Designing a minibinder against a Knr4/Smi1-like domain-containing protein

A loop proline marks this site on the target, a Knr4/Smi1-like domain-containing protein. Around it lie valines, alanines and a phenylalanine, bordered by acidic residues. All structures and outcomes here are computed rather than measured, so read every effect on binding as a prediction.

Target sequence: MDAVHEGLDAVRAELVGLGRPVVALLEPGLPAEAVHTRMGAGVPAELVSWFGWADGTREEPDQLVDEASFIPGYVLVSLAEALEFREEVEMDQPEGVRWLPLLVSPAADFYAAIWDGTEVQVASFVQGADEPMVYASIPLMLRTVTESFRTGAFEVDEEGYFDMHPELCDRVYEALNG

Starting binder, 78 residues: SYIKMKIRYGKEDPTIIIEPKEDEVIIRFKSEKHNERLTFAGKNAKVEKKGRYIIVETDYFLMVIDLDEKVIDTEFYR

The two are predicted to dock like this:
């Protein structure tokens, strides 16, 4: 079983449990050949798996951001959208290091896949933060997300906001990634 | 260079509320059926209404809210 798909399936199950509209907005995944063609040689298998699971989120006129959010504040982007965002963002990386955003917010915060070989790390970049939060792998990031839902760090609150609780999020992150 | 983001929000004609805080600006959308909250990192927020527009400027971005077209355009400084 593909660990990236298992992690994404677990997150989708949490979204279903919360009745989130985004589940119906996920677009069909790309065949592996399409991902290889667009990203070139050396694309990590985990990114092929990621975009094979879903190719972003359908945009509809006047759609509310939280209706399309995969996690509070962030939309799962298509491969085309990820490549477009990457062109807009200046990110200094050591020579040979590649990156691609996976989740993007309207505040221009994002989660990025980062790699220089076959192994992929994830980093969460937040405007105004001194350092990104780093996850050793895509499955570990997805496990952290799933645990955030399960503990209520991500929730739909009593006023109907799809929201995150920073202190609880930090505790989940440190328990799994610290 | 600047990152530009656009939000369209008008389907249920929500009330929009802007809450500047010390380190962030919170934008809330409230309608009969839905509430939404967006959080933007930003210090030293200045908020000004100019007719159909609300202008929000912080150390990190310039945001223009068009209340008639129900569009938020944000330029994030580098």
């Amino acid at each position: 079983m593909d660990a990236v798909h298992e992690g994404l399936d677990a997150v989708r199950a949490e979204l279903v449990g919360l009745g989130r509209p985004v589940v119906a907005l996920l677009e069909p995944g790309l065949p592996a050949e399409a991902v290889h063609t667009r990203m070139g040689a050396g694309v990590p298998a985990e990114l092929v798996s990621w975009f094979g699971w879903a190719d972003g989120t359908r945009e509809e006129p006047d759609q509310l951001v939280d209706e399309a959010s995969f996690i509070p504040g962030y939309v799962l982007v298509s491969l085309a959208e990820a490549l477009e965002f990457r062109e807009e963002v200046e990110m200094d990386q050591p020579e040979g290091v590649r990156w691609l955003p996976l989740l993007v917010s309207p505040a221009a915060d994002f989660y990025a896949a980062i790699w220089d070989g076959t192994e992929v790390q994830v980093a969460s970049f937040v405007q105004g933060a001194d350092e990104p939060m780093v996850y050793a792998s895509i499955p570990l990031m997805l496990r952290t997300v799933t645990e955030s839902f399960r503990t209520g760090a991500f929730e739909v609150d009593e006023e109907g906001y799809f929201d995150m609780h920073p202190e609880l999020c930090d505790r989940v992150y440190e328990a799994l990634n610290g | 260079s600047y990152i530009k983001m656009k939000i369209r929000y008008g389907k249920e004609d929500p009330t929009i509320i802007i809450e500047p805080k010390e380190d962030e600006v919170i934008i809330r959308f409230k309608s009969e059926k839905h509430n939404e909250r967006l959080t933007f990192a930003g210090k030293n927020a200045k908020v000004e209404k100019k007719g159909r527009y609300i202008i929000v400027e912080t150390d990190y971005f310039l945001m223009v809210i068009d209340l008639d077209e129900k569009v938020i355009d944000t330029e994030f400084y580098r």

The binder's first strand lays I3, M5 and I7 across the target's nonpolar patch, which includes that proline, P106. Its fourth strand brings N35, E36, R37, L38, F40 and A41 to the interface. Each step modifies the best design so far, the incumbent, and is judged against it. Substitutions always refer to the binder.

Step 1 is M5W/R78M, and the predicted verdict is a severely impaired binder. In the incumbent, M5 rests on the target's P106 and the loop residue R78 on its E90. The variant cannot be placed on the target with confidence. Tryptophan may be too bulky beside the proline, but the two substitutions cannot be judged separately.

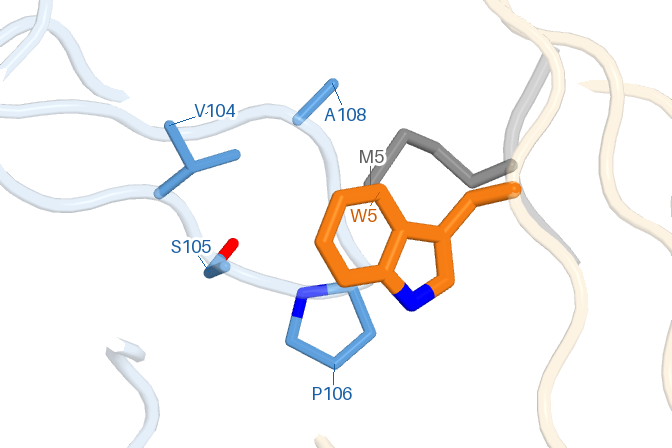
M5W near target V104, S105, P106 and A108, with the old side chain gray, the new one orange and target residues blue. Dashes in these pictures mark polar contacts in a single prediction; the text counts only contacts that most of the models share.

In step 2, S1H seems in the model to leave complex formation about where it was. The terminal serine only grazes target E88, and histidine only grazes E88 and E90. Such marginal contact probably offers little to gain, and S1 stays.

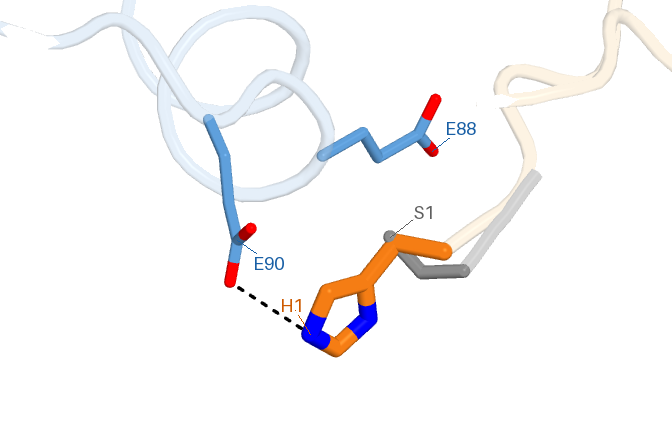
S1H beside target E88 and E90.

In step 3, the I3R form is predicted to perform worse than the incumbent. Isoleucine sits against target F85, V89 and A108. Arginine keeps the latter two but loses F85, while binder R78 leaves target E90. A charged group likely suits this greasy patch poorly, and the substitution is dropped.

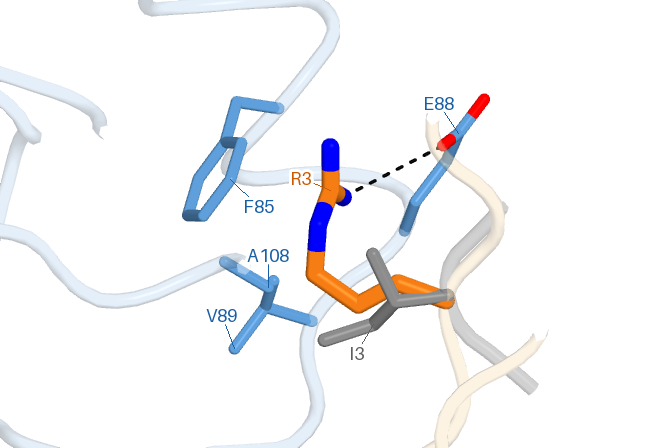
I3R among target F85, E88, V89 and A108.

Step 4, the binder with H34Y/F40L, is a far weaker computed hit. Beforehand, H34 in a loop touches target L64 and F40 covers target A107. Afterward, no reliable bound arrangement emerges. Either substitution could be responsible, and the starting design remains the incumbent.

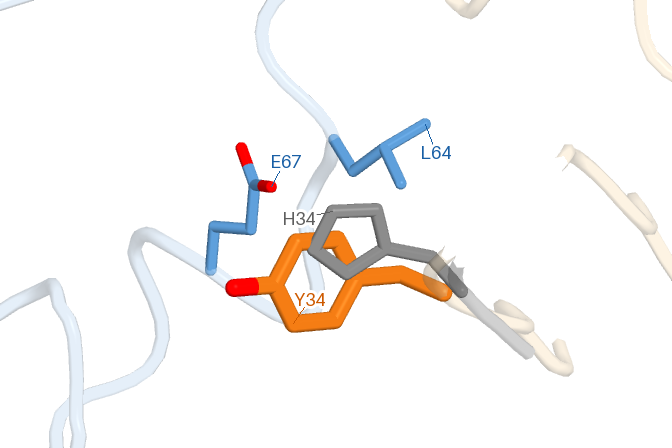
H34Y beside target L64 and E67.

For I3L/A41S, step 5, the interface is predicted to bind better. Leucine retains target F85, V89 and A108 and adds E88. Serine stays against target Q127, as alanine does, and also hydrogen bonds to its backbone. Binder R78 again leaves target E90, so that loss alone seems tolerable. Better nonpolar fit and the new hydroxyl are both plausible contributors, and the pair is carried forward.

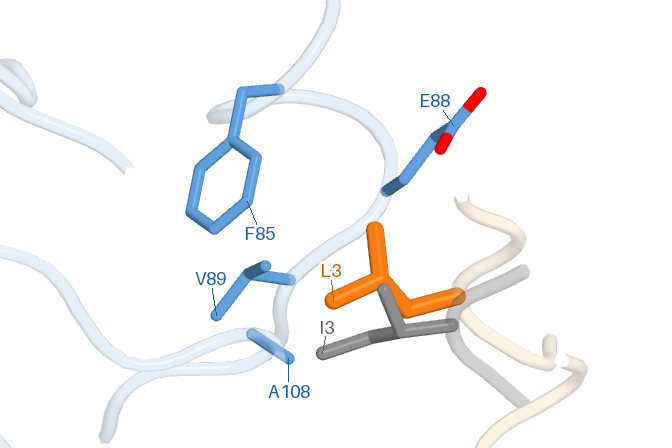
I3L among target F85, E88, V89 and A108.

In step 6, the S41Q form is expected to grip less tightly. Glutamine still touches target Q127 but loses the backbone hydrogen bond. Two other bonds of the incumbent also go, from binder H34 to target E67 and from binder N35 to the backbone of target E159. Serine's short reach probably suits the nearby backbone, and it stays.

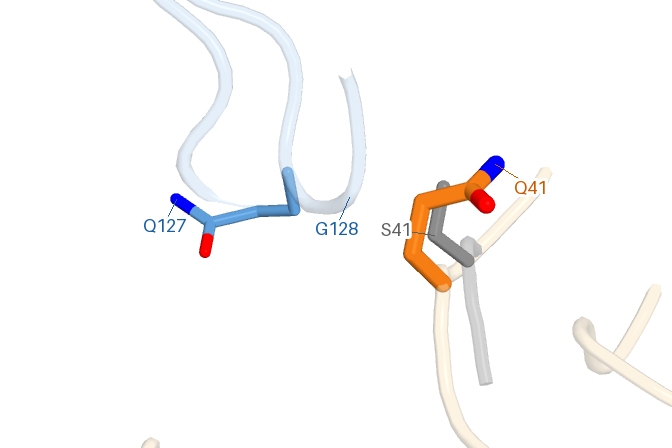
S41Q beside target Q127 and G128.

Step 7 is L3R/K11L, and the modelled verdict is a greatly impaired binder. Of leucine's four target partners, arginine keeps only V89. The loop residue K11 gives up target D62 and a salt bridge to E67, and its replacement touches L64. Binder M5 and F76 gain contacts, while H34 and N35 lose their hydrogen bonds. The result echoes step 3, although the lost salt bridge may also matter. Neither substitution is kept.

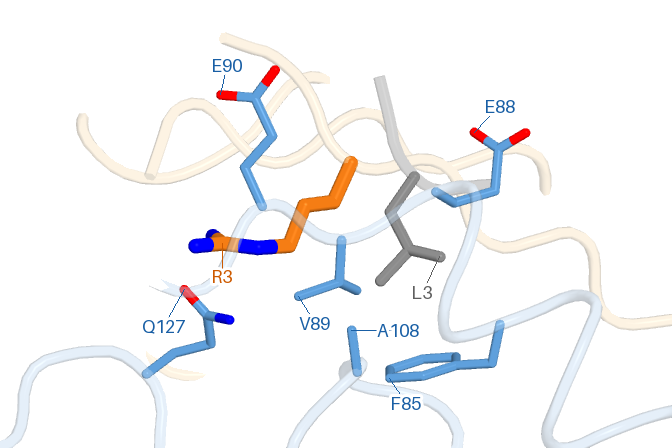
L3R with target F85, E88, V89 and A108.

In step 8, R78Q is predicted to favor complex formation relative to the incumbent. Arginine by now has no stable partner, whereas glutamine lies against target E90 and hydrogen bonds to the backbone of E88 and E90. Binder S1 gains a bond to target E90, and binder H34 loses its bond to target E67. Even beside acidic residues, a neutral amide that fits the backbone can apparently outdo a positive charge. Q78 joins the incumbent.

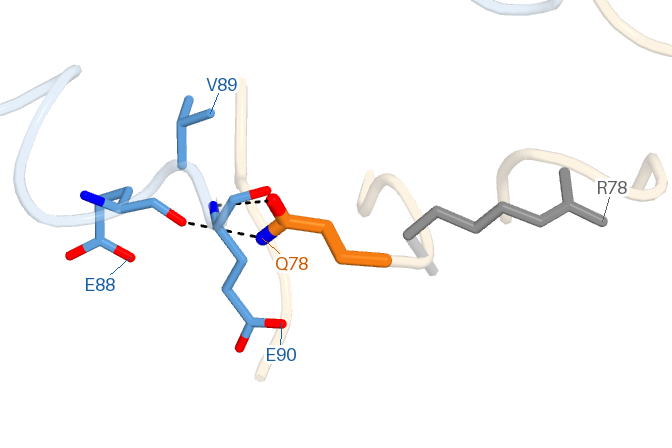
R78Q beside target E88, V89 and E90.

Step 9 applies H34Y/F40L to this newer incumbent, and the form performs far worse in the model. Tyrosine touches target L64 just as histidine does. F40 here spans target P106 and A107, but leucine reaches only A107. Losing an aromatic ring against proline is a plausible cost, though tyrosine may share the blame. The pair is rejected.

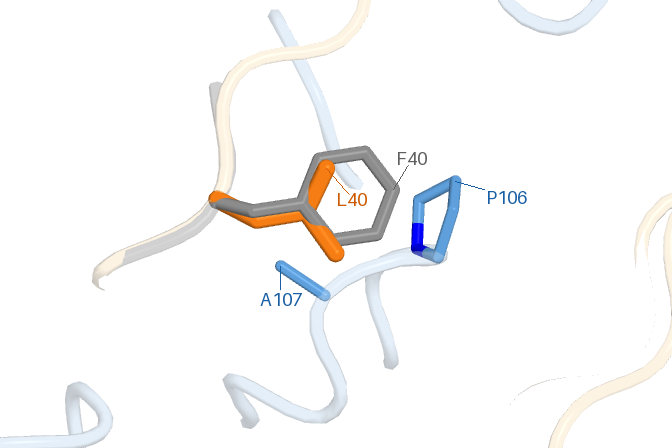
F40L beside target P106 and A107.

Step 10, the binder with F40L/Y60K, is a much weaker predicted hit. Leucine again misses target P106. The loop tyrosine lies on target Q127 and G128, while lysine scarcely reaches G128. Binder M5 also leaves the proline, K11 loses its salt bridge and N35 its hydrogen bond. Suspicion of F40L grows, but these pairs do not isolate it. The incumbent stands.

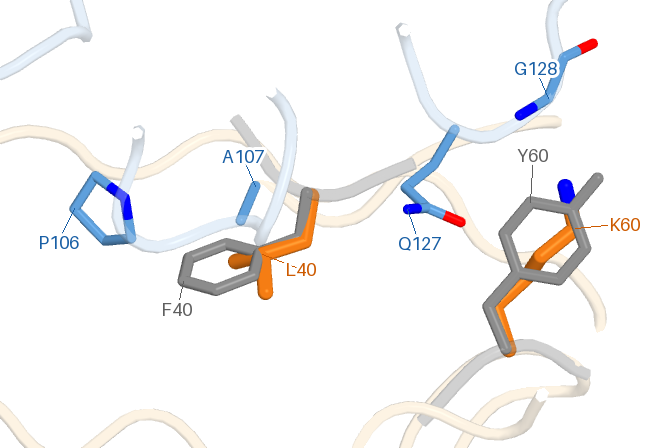
F40L/Y60K with target P106, A107, Q127 and G128.

For H34D/E36I, step 11, the interface is computed to bind far worse. In the incumbent, H34 touches target L64, and E36 lies along L64, V65 and D66, hydrogen bonding to the backbone of the last two. The variant has no dependable placement and is discarded. Isoleucine may disrupt those bonds, and aspartate may be repelled by this acidic stretch.

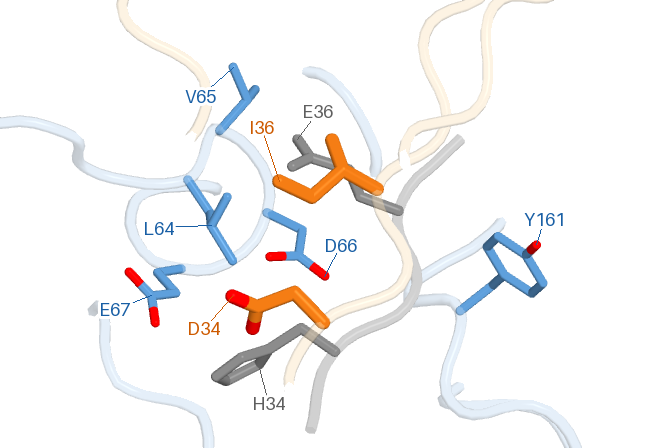
H34D/E36I laid onto the earlier design's pose, near target L64, V65, D66 and E67.

Step 12 is N35Q/Y60L, and the predicted verdict is an improved binder. Glutamine stays on target Y161 but lacks asparagine's bond to the E159 backbone. Leucine keeps target Q127 and gives up G128. These contacts do not explain the gain, and neither substitution can be credited alone. Both enter the incumbent.

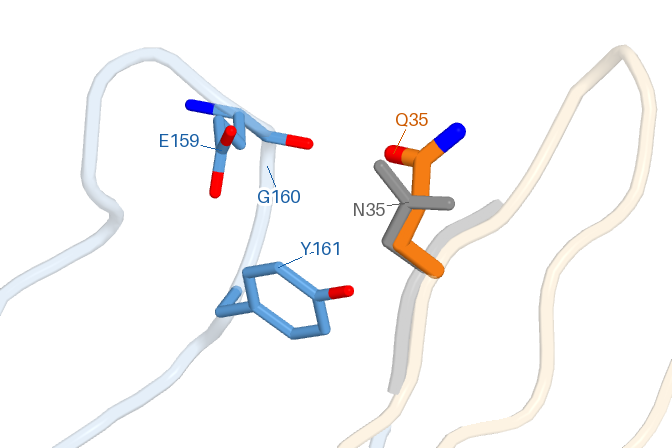
N35Q beside target E159, G160 and Y161.

In step 13, K11R seems to leave modelled complex formation essentially unaffected. Both side chains touch target D62 and form a salt bridge with E67, though arginine loses L64. The shared positive charge may be what counts, and K11 stays.

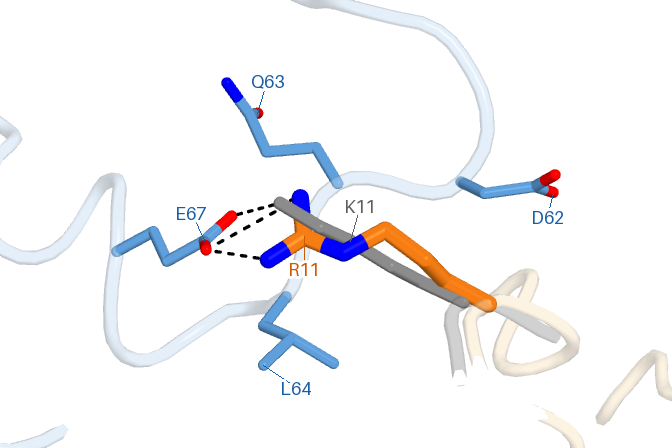
K11R with target D62, Q63, L64 and E67.

In step 14, the R37E form is expected to perform worse than the incumbent. Contact with target Y161 survives, but the salt bridge to target D163 gives way to two negative charges close together. This single substitution points fairly directly to electrostatics, and R37 is retained.

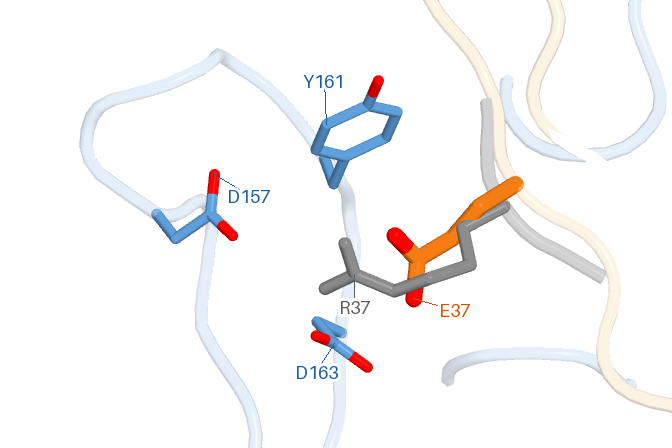
R37E beside target D157, Y161 and D163.

Step 15, the binder with L60Q, is a weaker computed hit. Leucine leans on target Q127, whereas glutamine merely brushes G128, much like lysine in step 10. Tyrosine and leucine both reach Q127, which suggests that the position prefers a largely nonpolar side chain. L60 stays.

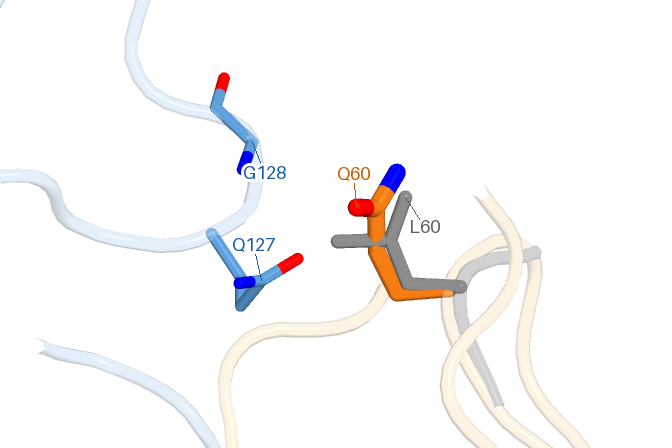
L60Q beside target Q127 and G128.

For E36I/R37N, step 16, the interface is predicted to bind far worse. The pair replaces both the glutamate that bonds to the backbone of target V65 and D66 and the arginine that meets target Y161 and D163. No trustworthy complex results. E36I is common to this step and step 11, which implicates it without proving its role.

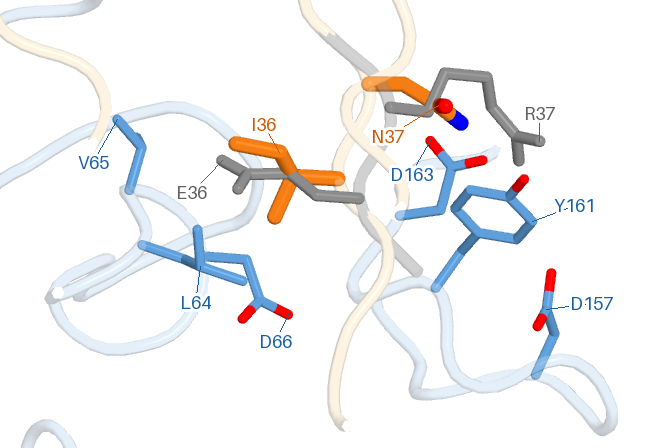
E36I/R37N with target L64, V65, D66, Y161 and D163.

The best design overall is the incumbent from step 12, carrying I3L/N35Q/A41S/Y60L/R78Q. It is predicted to bind far better than the start, and its interface is modelled with confidence.

Final sequence: SYLKMKIRYGKEDPTIIIEPKEDEVIIRFKSEKHQERLTFSGKNAKVEKKGRYIIVETDLFLMVIDLDEKVIDTEFYQ

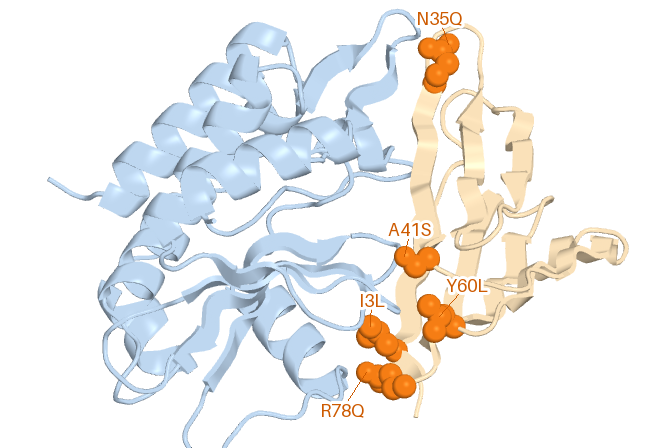
The final complex, with the target pale blue, the binder pale orange and side chains that differ from the start as orange spheres.

The predictions favor a binder that covers the target's nonpolar patch with nonpolar side chains. Leucine at position 3 meets target F85, V89 and A108. Binder M5, I7 and L38 gather on target P106, and binder F40 and F76 lie over target A107. Of these positions, only 3 is probed by a single substitution.

Around that patch, the predictions favor polar residues that reach the target's backbone: glutamate at 36, a small serine at 41 and glutamine at 78. They also favor positive charge at 37, facing target D163, and probably at 11, facing target E67, where lysine and arginine serve about equally. Glutamine at 35 and leucine at 60 are favored as a pair.

They disfavor arginine at 3, glutamate at 37 and glutamine at 41 or 60. Leucine at 40, isoleucine at 36, tryptophan at 5 and replacements for H34 also look best avoided, although that evidence comes only from paired substitutions.